# A helical minibinder against bacterial acyl carrier protein

A methionine lay at the heart of this site on bacterial acyl carrier protein, in a small hydrophobic patch bordered by acidic side chains. An 84-residue minibinder met it with two helices.

Target sequence: MSNIEKLKKAFADALLIDESNVTDSLVYQSIPEWDSVSHMILINEIESTFDISIETDDVIDMSSFAKAKEILNKYNVEF

Starting binder: SPEERREKNRERGRVLASAVLEGIEPLPKKRLEQLVRVMRDGMGEEKFERLKEAVERFDDEDAEGEESREARSEIREIMREVLQ

Every structure here was modelled, and every binding outcome was predicted from those models, not measured.

On binder helix 1, Val15, Leu16 and Ala19 covered the target's Ser36, Val37 and Met40, while Lys8 and Arg12 paired with target Glu47. On helix 2, Arg31 and Gln34 hydrogen-bonded to target backbone near the target's own Leu16, and Arg37 paired with target Glu45.

## The two helices and their polar contacts

Predicted binding by the R12N, R31Y, V38Q variant fell far below that of the starting design. No reliable pose emerged. Binder Arg12 had bridged to target Glu47, Arg31 had bonded to the backbone of target Ala14, Leu15 and Glu33, and Val38 had rested on target Asn44. Losing long, positively charged donors against an acidic surface was a plausible cause, though no swap was isolated.

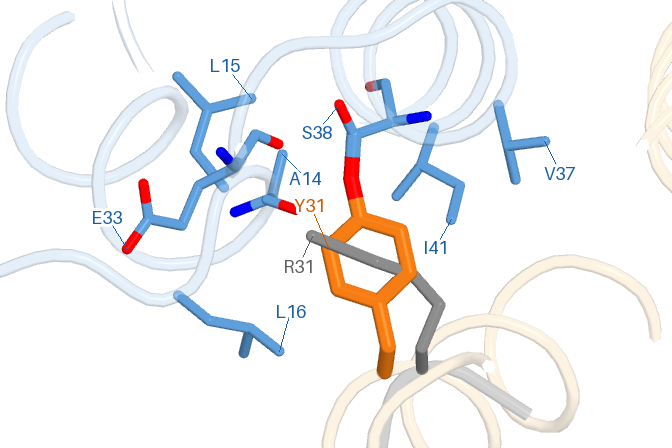
R31Y near target Ala14, Leu15, Leu16 and Glu33, with the old side chain gray, the new one orange and target residues blue. In every panel, a dashed line is a polar contact in that particular model; the discussion ignores those that don't recur across predictions.

With A19Q, on helix 1, modelled binding worsened. Alanine had fitted against target Ser36 and Val37, whereas glutamine kept only Ser36, and binder Arg31 lost its bond to the target's Leu15 backbone. The spot seemed to suit a small, nonpolar side chain.

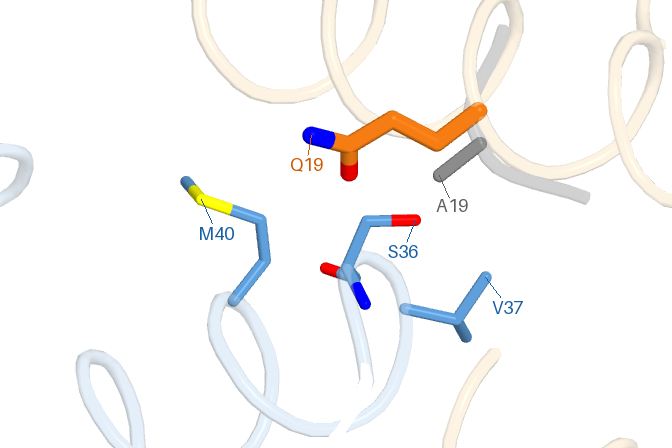
A19Q beside target Ser36, Val37 and Met40.

In silico, E22W was expected to lower affinity sharply. This helix 1 glutamate had only grazed target Ser36, and the tryptophan variant could not be placed with confidence. So slight a contact did not explain the loss.

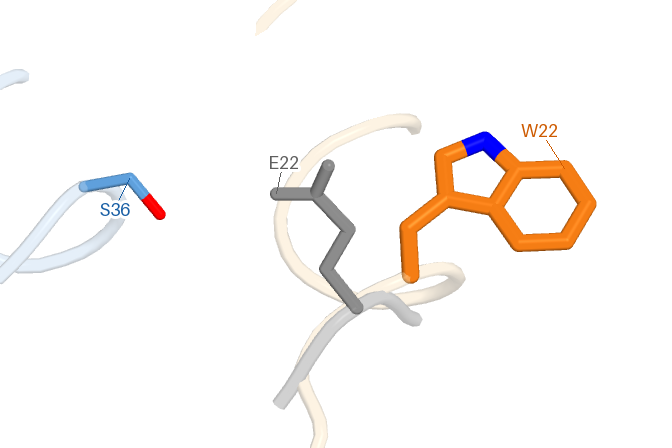
E22W beside target Ser36.

The K8L, R12H, R31K variant's affinity was estimated to be far lower than that of the best design so far. Both salt bridges to target Glu47 vanished: Leu8 merely brushed the target, although His12 kept target Met40 and the Ile54 backbone bond and reached Val59. Lys31 traded arginine's backbone bonds for a salt bridge to target Asp35 and contact with Val37. A lysine amine probably could not replace the broad hydrogen-bonding edge of a guanidinium, but any of the swaps may have contributed.

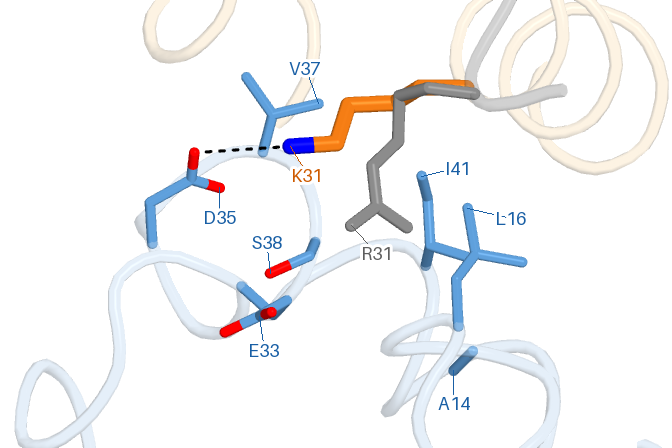
R31K among target Ala14, Glu33, Asp35 and Val37.

## The methionine patch and its flanks

Computed binding by the K8G, L16I, V20I variant trailed far behind the best design so far. There was no dependable pose to inspect. Along helix 1, Leu16 had covered target Val37 and Met40, and Val20 had skimmed Val37. Glycine removed the charged Lys8 side chain and may also have loosened the helix.

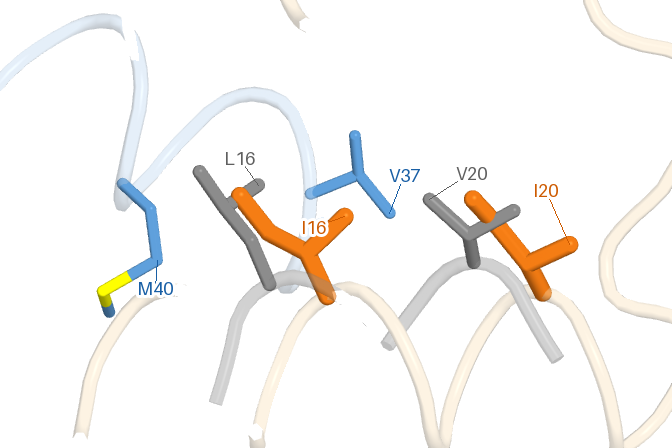
L16I and V20I beside target Val37 and Met40.

With K8R, L16A and R31H, predicted binding worsened greatly. The binder's placement was again uncertain. Alanine would cover less of target Val37 and Met40, and histidine would probably fall short of the target backbone that Arg31 had reached.

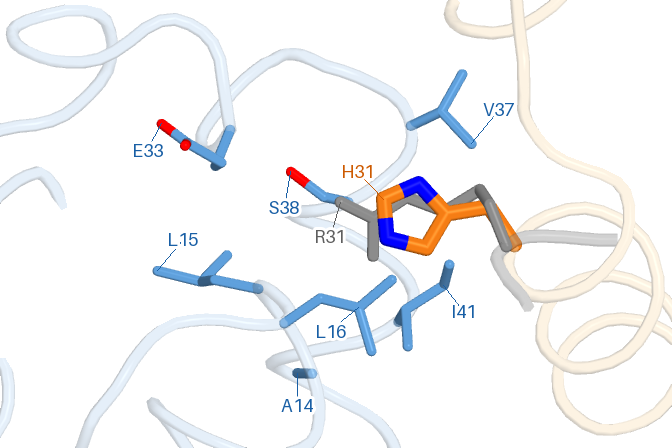
R31H near target Ala14, Leu15, Leu16 and Glu33.

L16F alone was expected to cut affinity steeply. The ring kept target Met40 but left Val37 for Ile41, while binder Leu35 picked up Val37. Hydrophobic contact persisted, so the likelier trouble was the ring's bulk or shape in the middle of the interface.

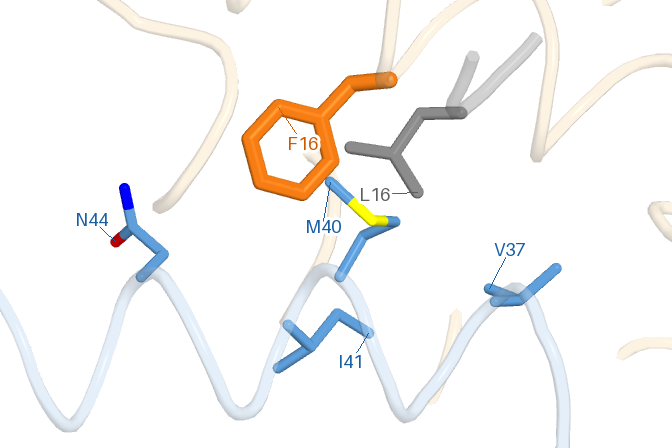
L16F among target Val37, Met40, Ile41 and Asn44.

Affinity of the K8R, K30R, R31M variant was estimated to be much lower than that of the best design so far. No convincing complex formed in the model. Binder Lys30 and Arg31 had both leaned on target Leu16. The swaps at 8 and 30 conserved charge, whereas methionine could not donate arginine's hydrogen bonds, making R31M the natural, though unproven, suspect.

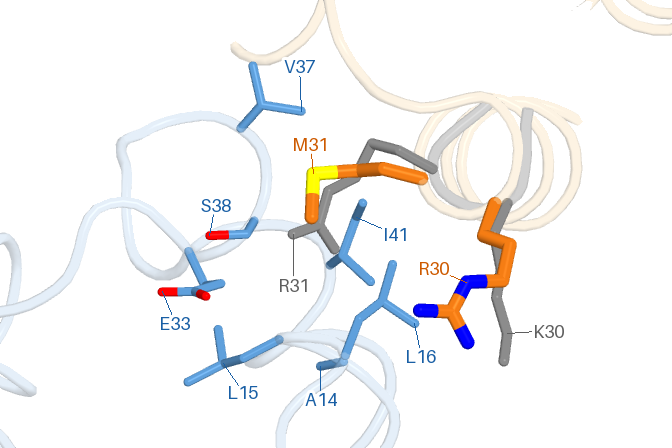
R31M and K30R near target Ala14, Leu15, Leu16 and Glu33.

Predicted binding by the R6A, K8R, V15A variant resembled that of the best design so far. Binder position 6 had no lasting target contact either way, and Ala15 still touched target Met40. Arg8 gave up target Glu47 and Ile54 to settle against Ser53, bonding to its side chain and backbone. The salt bridge from position 8 thus looked dispensable, at least in this combination. These swaps were not kept.

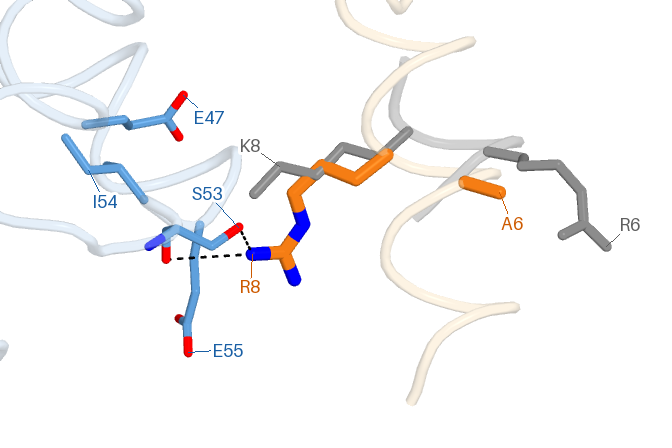
K8R and R6A with target Glu47, Ser53 and Ile54.

With L16K, R31K and L35Y, modelled binding deteriorated badly. The binder took a different pose: Lys16 bonded to the target's Asp13 backbone, Lys31 paired with target Glu47, and Tyr35 met target Met40, where the leucine had made no steady contact. Placing a charge over the hydrophobic patch may have disfavored the original arrangement.

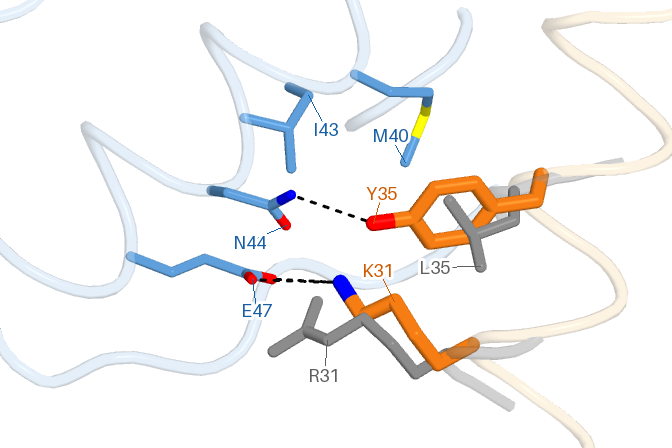
R31K and L35Y near target Met40, Asn44 and Glu47, with the old binder laid onto the new pose.

## Around Asn44, Glu45 and Glu47 of the target

In silico, R12N, A19E and R37M together lowered affinity severely. The model gave no trustworthy pose. The swaps removed the arginines paired with target Glu47 and Glu45 and put a carboxylate where Ala19 had sat, so the binder presumably complemented this acidic surface less well.

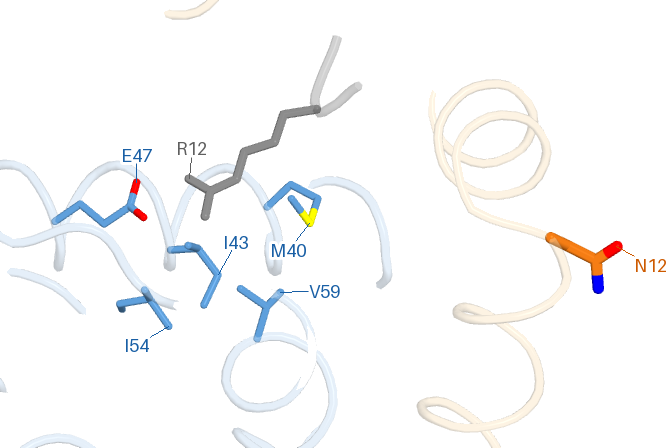
R12N near target Met40, Glu47 and Ile54, with the variant laid onto the earlier design's pose.

The V38H variant's estimated affinity was far below that of the best design so far. On helix 2, valine had simply rested against target Asn44. Histidine hydrogen-bonded to that residue and also touched target Ile41 and Glu45, but binder Arg37 lost its salt bridge to Glu45. The ring may have crowded out an interaction worth more than those it added.

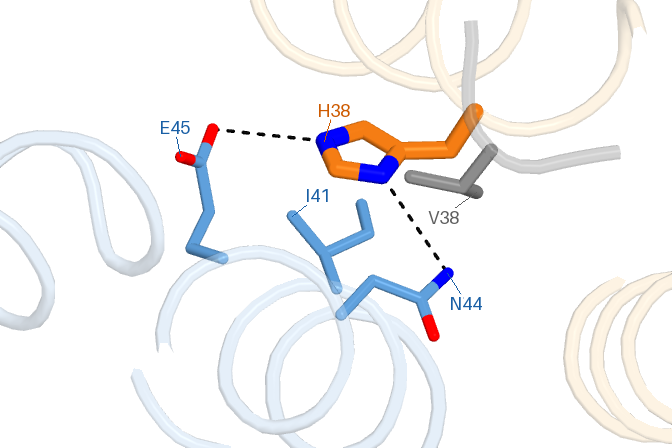
V38H beside target Ile41, Asn44 and Glu45.

## Helix 1 and the adjoining loop

Computed binding by the L16I variant was about level with that of the best design so far. Isoleucine held target Met40 but released Val37, and binder Arg31 gained contact with target Ile41. The swap was not carried forward. It suggested that position 16 accepted an aliphatic group of leucine's size, and that L16I alone had not caused the earlier loss alongside K8G and V20I.

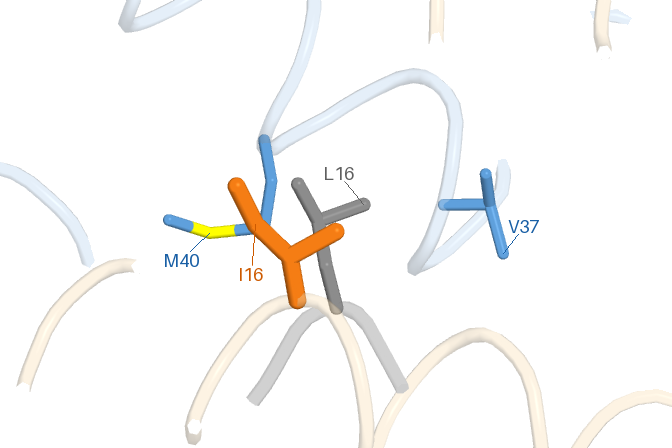
L16I beside target Val37 and Met40.

With G13A, predicted binding improved, and this variant became the best design so far. Neither residue made steady contact with the target, so the contacts offered no explanation. Alanine favors a helix much more than glycine does, and it may have steadied the stretch carrying binder Arg12, Val15 and Leu16.

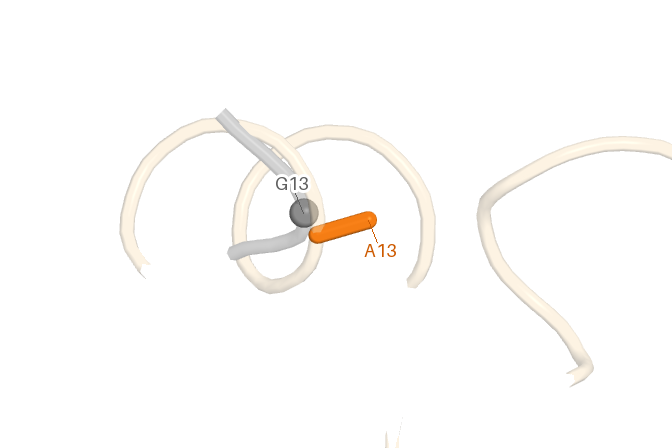
G13A, with no target residue close enough to be drawn.

Added to G13A, the swaps K8L, G23K and I24P were expected to raise affinity, and all were carried forward. Leu8 gave up the lysine's contacts with target Glu47 and Ser53, but binder Arg5 took over hydrogen bonding to Ser53. In the binder's loop, where glycine had made no lasting contact, Lys23 formed a salt bridge with target Asp35 and lay against Val37. Pro24, like the isoleucine before it, had no steady target partner, though it may have stiffened the loop. The new salt bridge was an attractive explanation, but its share could not be separated.

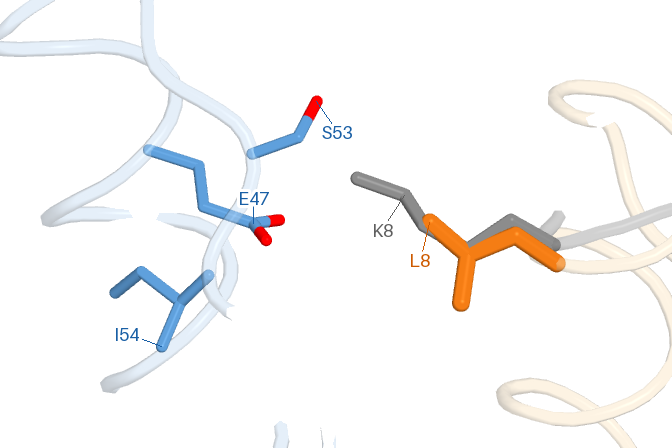
K8L with target Glu47, Ser53 and Ile54.

## The binder's basic side chains

The V15W, K23V, R31W variant's affinity was estimated to be far lower than that of the best design so far. Its pose could not be assigned reliably. Valine could not pair with target Asp35, Trp15 may have been too bulky against target Met40, and Trp31 was unlikely to reproduce arginine's bonds to the target backbone.

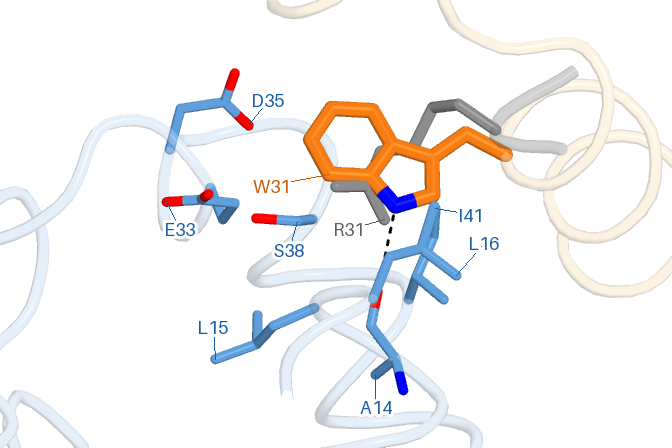
R31W near target Ala14, Leu15, Leu16, Glu33 and Asp35.

Predicted binding by the R12L, L35I, R37Y variant lagged far behind the best design so far. Leu12 lost the links to target Glu47 and Ile54 and scarcely reached Met40, while Tyr37 lost target Glu45. Binder Arg5 also let go of target Ser53, and binder Leu16 of target Met40. Ile35 packed more closely on target Val37, apparently too little to offset the missing salt bridges.

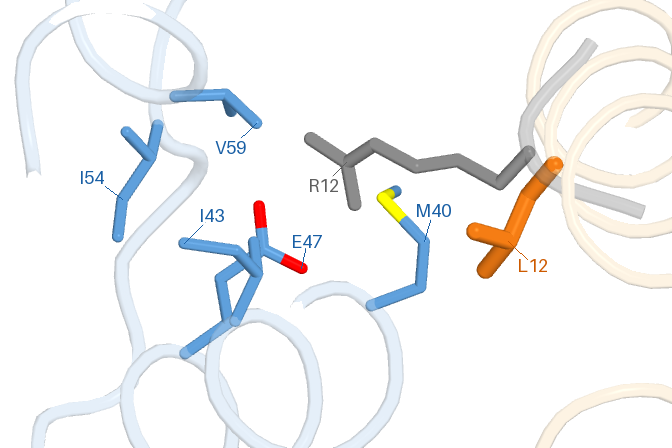
R12L near target Met40, Glu47 and Ile54.

## The whole interface

The best design overall carried K8L, G13A, G23K and I24P. It was predicted to bind far better than the start, with a confidently modelled interface.

Final binder: SPEERRELNRERARVLASAVLEKPEPLPKKRLEQLVRVMRDGMGEEKFERLKEAVERFDDEDAEGEESREARSEIREIMREVLQ

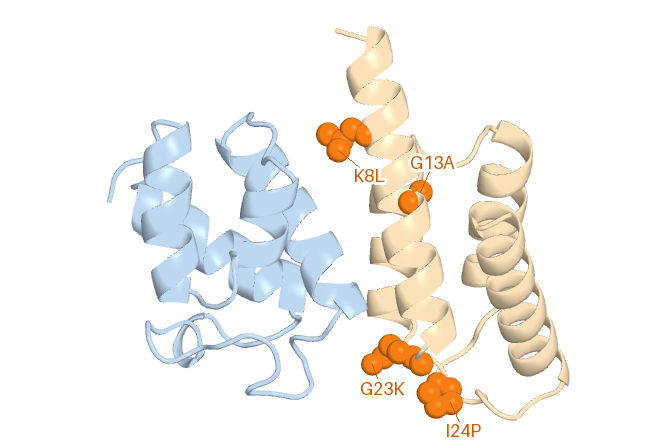
The final complex, with the target pale blue, the binder pale orange and side chains that differ from the start as orange spheres.

The predictions favored modest aliphatic side chains over the target's Val37 and Met40: leucine or isoleucine at binder position 16, alanine at 19, and valine or perhaps alanine at 15. Valine also suited position 38, against target Ile41 and Asn44.

Around that center, they favored long basic side chains: Arg12 for target Glu47 and the Ile54 backbone, Arg37 for target Glu45, Lys23 for target Asp35, and Arg31 for the backbone of target Ala14, Leu15 and Glu33. These positions changed only in combinations, so their individual importance remained an inference, but every variant that replaced Arg12, Arg31 or Arg37 was predicted to bind far worse. Binder Gln34 also bonded to target backbone but was never varied. Position 8 could do without its salt bridge, and alanine was preferred to glycine at 13 despite having no steady target contact.

The predictions argued against phenylalanine at binder position 16, glutamine at 19, tryptophan at 22, histidine at 38, and combinations that stripped away the interface arginines, even when the replacements made new contacts.